Biochemist: What surface does the binder cover on this polymer-forming cytoskeletal protein from Pseudomonadota?
The target sequence is MSIDGYFDINIKTPLGEKFATLHLISAGNDLTGEFITTKATFPINGSIDGNQITFTTQISISMGEINAQISGEVTEEGFSGEAKVLFGKLPIQGTRKPQI
The starting design, a 94-residue minibinder, is NLLAEAESIIKVLERILRANGVDVEGIPPAEEKDPTHFSLEDALAFVIGRGLARRVESGEISIEGYSPKDIEFLIKLLKKMKSILRKLEKRANQ

Backbone model:
Amino acid sequence: MSIDGYFDINIKTPLGEKFATLHLISAGNDLTGEFITTKATFPINGSIDGNQITFTTQISISMGEINAQISGEVTEEGFSGEAKVLFGKLPIQGTRKPQI
Amino acid sequence: NLLAEAESIIKVLERILRANGVDVEGIPPAEEKDPTHFSLEDALAFVIGRGLARRVESGEISIEGYSPKDIEFLIKLLKKMKSILRKLEKRANQ
Repeated sequence: MSIDGYFDINIKTPLGEKFATLHLISAGNDLTGEFITTKATFPINGSIDGNQITFTTQISISMGEINAQISGEVTEEGFSGEAKVLFGKLPIQGTRKPQI
Repeated sequence: NLLAEAESIIKVLERILRANGVDVEGIPPAEEKDPTHFSLEDALAFVIGRGLARRVESGEISIEGYSPKDIEFLIKLLKKMKSILRKLEKRANQ
């Protein structure tokens, strides 16, 4: 099972579900890629341990940049994990997009 | 009750600004581009504001690098959130 690919992400927040796309690119134990929203694309950097991943991204919003640390498990079906943003945690679920 | 929680968070953040010598009177809500929808930015502001308010209420001193300007902006976004919530509640009661 490959870590690499595109995932349709659902983020549960107190103000409702928010959607994004996650693009994962592996190189050994190093993880790069993109966190893609409707407004912008943010690079990710992190690490891989088997099917477990941990990465960070800086999300630019009107008040500046917010650091998000995302961790979870990648499977053939998708991704399951959480985002840590300052003092909060937000559940994240994702479905792997078909590869061509 | 998201509206009541937003009001509580704003009061705590205003207290922080007053303690830093910032006049909180007249801080407007952020502009609404879509008055019926919450953005990811709105959700993040709420989560951050909630967490910061809880630390202050528990007696923690650290604001973790948020400036008075950042706190003022959180207040603007929370006031925008309140406006949207009130509009949604009004529509639900019609």

Structural biologist: A largely hydrophobic patch of strands and loops. The binder's second helix lies across the target's T13, P14 and L15 on one side and its I61, I66, F87 and L90 on the other, with the third helix alongside. All structures and outcomes here are computed, so they predict binding without measuring it.

Biochemist: Each trial builds on the best design so far, the parent. What does A43→K do, in the second helix?

Structural biologist: It is predicted to bind much worse. The alanine sits against the target's T13 and L15, whereas the lysine variant has no reliable placement. A long, charged side chain probably cannot fit where a methyl group does.

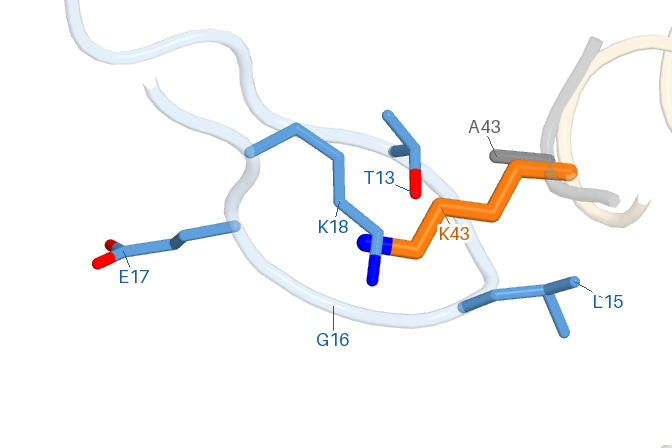
A43→K, overlaid on the parent's pose near target T13, L15 and K18, with the old side chain gray, the new one orange and the target blue. These views use one predicted model apiece and draw its polar contacts as dashes; the text goes by what most predictions agree on, which may be fewer bonds.

Biochemist: What about E41→D + D42→E + A43→F + L44→E, along the same helix?

Structural biologist: That is predicted to be strongly deleterious, and the binding mode becomes uncertain. In the parent, E41 hydrogen-bonds to the target's S62 and L44 rests on its I66. Shortening E41, crowding position 43 or putting charge against I66 could each be responsible.

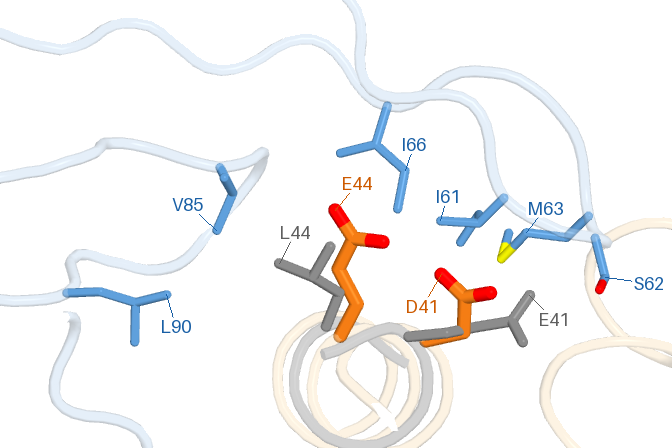
E41→D and L44→E, overlaid on the parent's pose near target I61, S62 and I66.

Biochemist: And V47→A, a turn further along?

Structural biologist: The variant is predicted to bind worse. Valine nestles against the target's P14, G88 and L90, while alanine makes no lasting contact. The missing methyl groups probably leave a hydrophobic hollow unfilled.

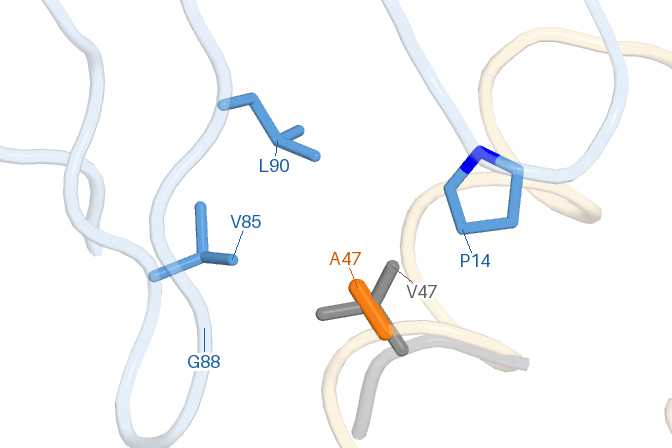
V47→A beside target P14, G88 and L90.

Biochemist: How does E41→R + E64→L fare?

Structural biologist: Predicted binding is worse. Arginine still touches the target's I61 but gives up the hydrogen bonds to S62. The loop leucine meets the target's L86 and F87, which glutamate only grazed. That added packing apparently isn't enough, though the individual effects are unresolved.

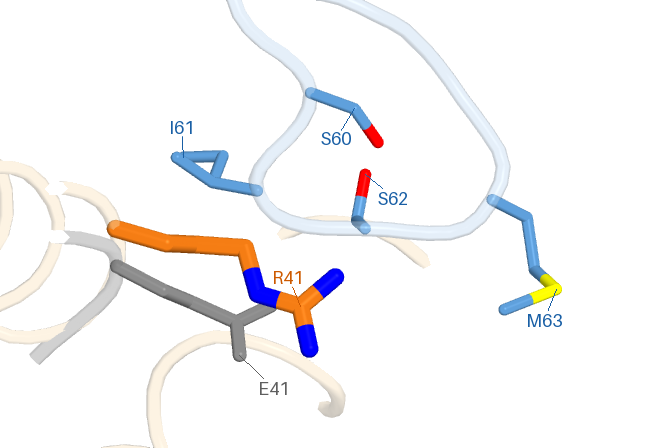
E41→R beside target I61, S62 and M63.

Biochemist: What comes of F38→L + A45→V + L77→M + K80→R?

Structural biologist: This set is predicted to bind better and becomes the parent. L38, in a loop, keeps phenylalanine's contact with the target's L15 and the backbone hydrogen bond to K18. V45 brushes the target's I61 and I66, and the binder's L40 gains the target's I11 and F35.

Extra hydrophobic contact may outweigh E41 losing its hydrogen bonds and R80 lying near the target's similarly charged K39. M77 makes no stable contact, and no single mutation can be credited.

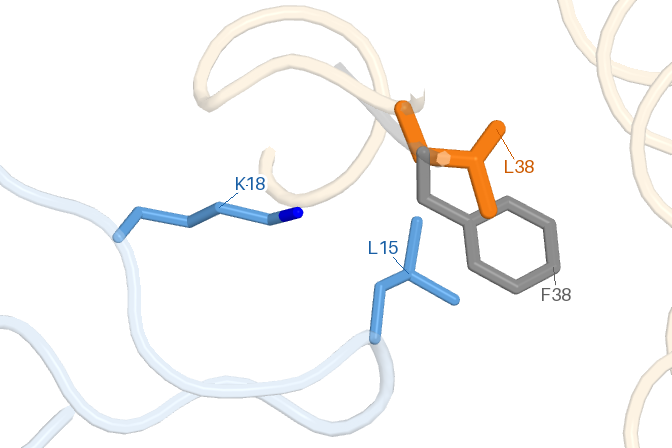
F38→L beside target L15 and K18.

Biochemist: What happens with L2→H + L40→A?

Structural biologist: The pair is predicted to bind much worse. Histidine, in the first helix, retains contact with the target's L15. At position 40, leucine spans the target's I11, K18 and F35, but alanine hardly reaches K18. That lost packing is a plausible cause, though histidine may contribute.

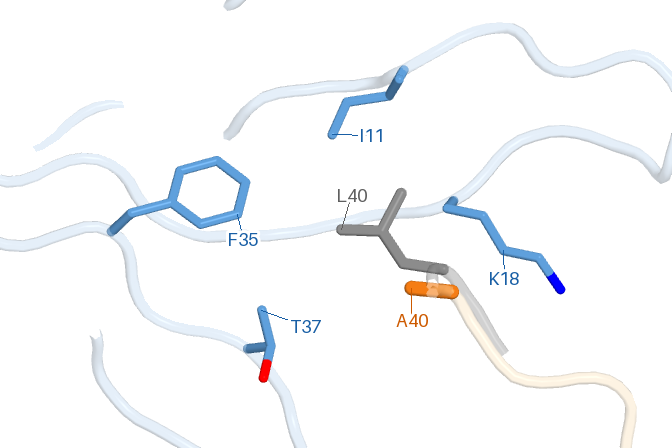
L40→A beside target I11, K18, F35 and T37.

Biochemist: And L40→K alone?

Structural biologist: It is predicted to be strongly deleterious, with no dependable bound arrangement. Lysine would bring positive charge into leucine's hydrophobic surroundings, right beside the target's K18. Length alone seems no substitute for nonpolar bulk.

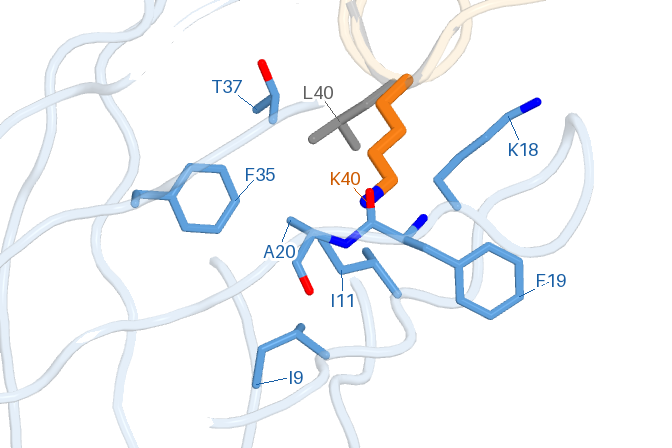
L40→K, overlaid on the parent's pose near target I11, K18 and F35.

Biochemist: What is the effect of F46→V + M81→V?

Structural biologist: It is predicted to be neutral, so the parent stays. V46 covers the target's P14 and L15 as phenylalanine did, while V81, in the third helix, loses methionine's contact with L15. Neither the ring nor that contact appears essential.

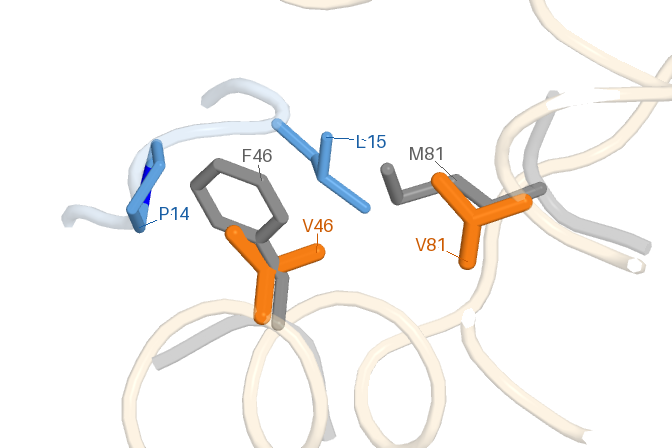
F46→V and M81→V beside target P14 and L15.

Biochemist: How about L2→R + A43→T + F73→L + K76→R?

Structural biologist: Together they are predicted to bind much worse. Threonine keeps only the target's T13, where alanine also meets L15 and K18, and L73 keeps the target's M63 but loses its I61. R2 gains a hydrogen bond to the target's P14 backbone, and E41 regains those to S62. The new bonds apparently cannot offset poorer packing, though no mutation is isolated.

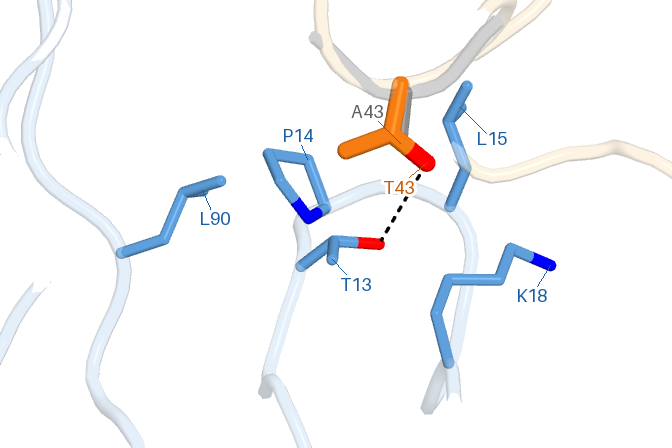
A43→T beside target T13, L15 and K18.

Biochemist: What does K79→M do, in the third helix?

Structural biologist: Predicted binding is about the same, and the mutation isn't kept. Neither side chain stays in contact with the target. The binder's E41 picks up the target's I59, without evident benefit.

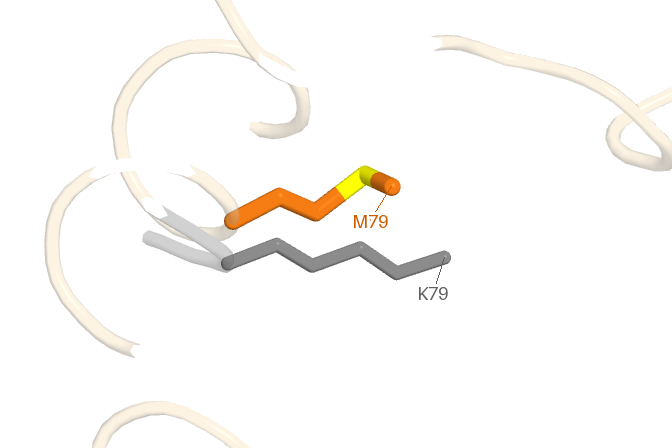
K79→M, with no target residue close enough to be drawn.

Biochemist: And E41→Q + V45→A + L52→E + I63→V?

Structural biologist: The combination is predicted to be strongly deleterious and has no convincing docking position. Glutamine cannot make this parent's salt bridge from E41 to the target's K39, and glutamate puts charge where L52 lies against the target's F87. Either could matter, as could trimming the light contacts of the binder's V45 and I63.

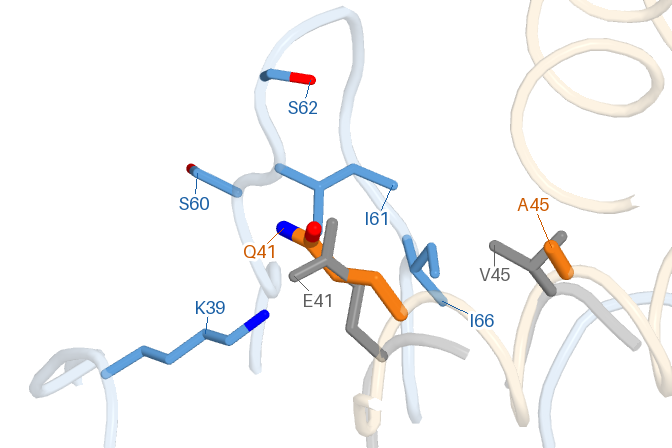
E41→Q and V45→A, overlaid on the parent's pose near target K39, I61 and I66.

Biochemist: Where does L2→V + A43→E + F46→N + R50→K lead?

Structural biologist: To much worse predicted binding, with the placement unresolved. All the original residues touch the target's loop from T13 to L15. Glutamate and asparagine probably suit that nonpolar ridge poorly, although the mutations can't be separated.

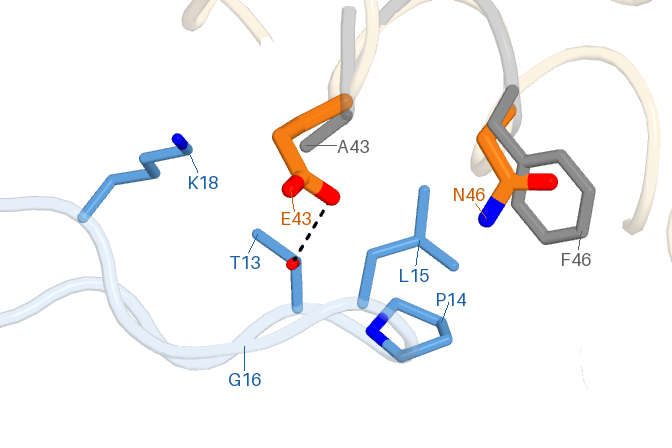
A43→E and F46→N beside target T13, P14, L15 and K18.

Biochemist: What about P35→K + I63→P, both in loops?

Structural biologist: They are predicted to be beneficial and are carried forward. Neither new residue holds a target contact, and the old isoleucine only skimmed the target's F87. The binder's I61 now meets F87 and its F73 meets the target's G64, while its Y66 leaves the target's L86. Exchanging prolines may reshape the loops, but the contacts don't establish a cause.

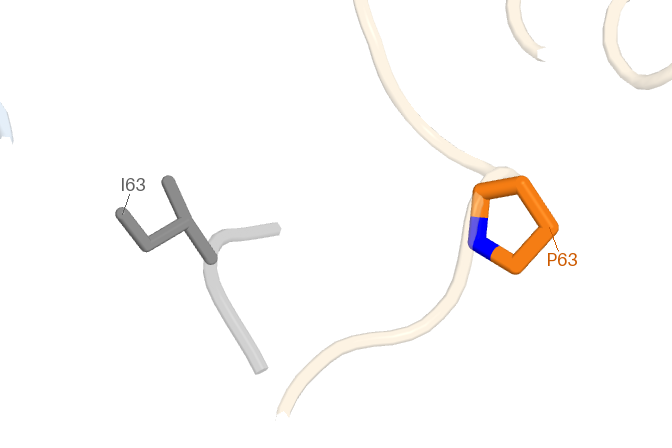
I63→P, with the old binder overlaid on the new pose and no target residue close enough to be drawn.

Biochemist: What does K79→M do on this parent?

Structural biologist: Here it is predicted to bind better, and it joins the parent. Position 79 still has no lasting target contact. Elsewhere, the binder's L2 gains the target's P14 and E41 recovers its hydrogen bonds to S62, while L40 loses the target's I11 and F35. Any effect seems indirect and, given the earlier neutral result, dependent on the surrounding sequence.

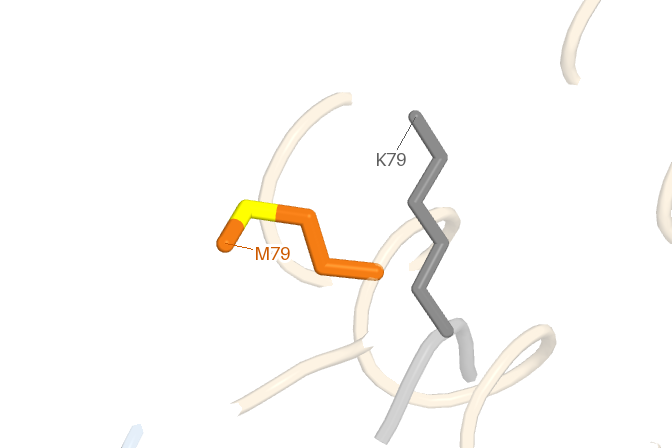
K79→M, with no target residue near enough to appear.

Biochemist: How does L38→M + F46→M turn out?

Structural biologist: Much worse binding is predicted. M38 preserves leucine's contacts, but M46 keeps only the target's P14 and loses L15. The binder's L2 also leaves P14, and E41's hydrogen bonds disappear, although L40 regains its packing. Since valine at 46 covered both P14 and L15, shape may matter more than size there, but M38 could share the blame.

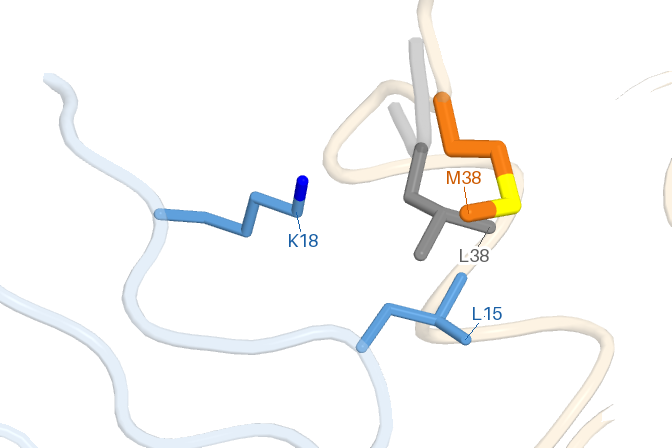
L38→M beside target L15 and K18.

Biochemist: And A43→M + F46→H?

Structural biologist: That pair is predicted to be strongly deleterious. M43 loses the target's L15, H46 loses its P14, and the binder's V47 also slips off P14. A larger residue at 43 may lift the helix from this loop, though the more polar histidine could also hurt.

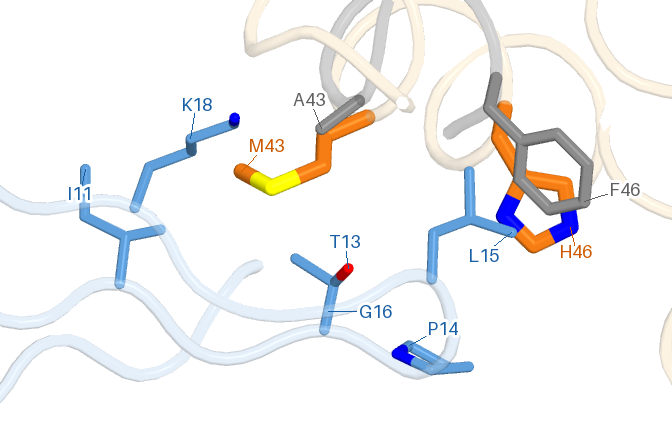
A43→M and F46→H beside target T13, P14, L15 and K18.

Biochemist: What happens with L40→V + L52→H?

Structural biologist: It is predicted to bind worse. V40 still touches the target's K18 and H52 its F87, so the contacts don't explain the decline. Shorter valine or more polar histidine may simply bury less hydrophobic surface.

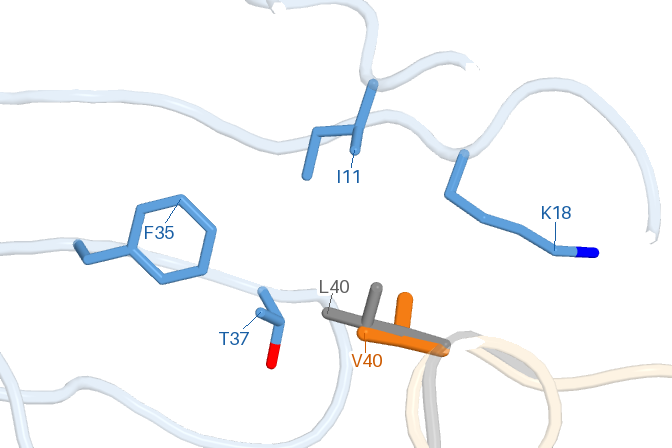
L40→V beside target I11, K18, F35 and T37.

Biochemist: Which design comes out best overall?

Structural biologist: The one carrying P35→K + F38→L + A45→V + I63→P + L77→M + K79→M + K80→R. It is predicted to bind much better than the start, with a confidently modelled interface. In it, M77 reaches the target's M63 and R80 hydrogen-bonds to its S62.
Its sequence is NLLAEAESIIKVLERILRANGVDVEGIPPAEEKDKTHLSLEDALVFVIGRGLARRVESGEISPEGYSPKDIEFLIKMLMRMKSILRKLEKRANQ

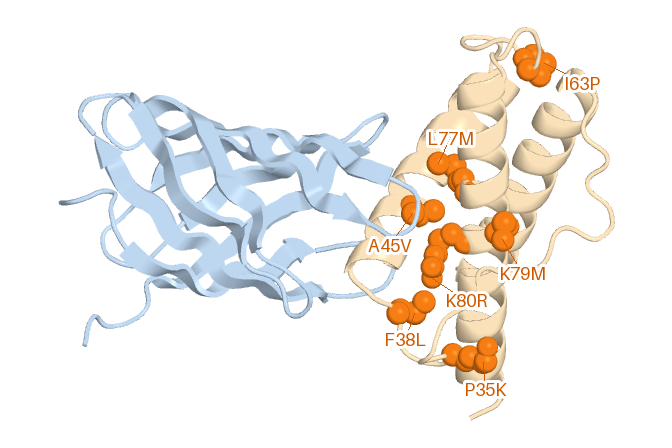
The final complex, with the target pale blue, the binder pale orange and the side chains that differ from the start as orange spheres.

Biochemist: So what does this target want from a binder?

Structural biologist: The predictions favor a close-fitting, hydrophobic face on the second helix. The clearest evidence, from single mutations, supports small alanine at binder position 43 against the target's T13 and L15, valine at 47 against its P14, G88 and L90, and nonpolar leucine at 40 beside its K18. Every variant enlarging position 43 fares much worse, though most include other mutations.

More tentatively, they favor phenylalanine or valine at 46 over the target's P14 and L15, leucine at 44 on its I66, and leucine at 52 on its F87. Position 38 accepts leucine or phenylalanine and hydrogen-bonds to the target's K18 through its backbone. Glutamate suits 41, near the target's S62 and K39, although its hydrogen bonds alone don't track the outcomes.

The changes to avoid are crowding position 43, shrinking 40 or 47, and putting charged or polar side chains on the hydrophobic face. Positions outside the interface can improve predicted binding too, but need judging afresh in each parent.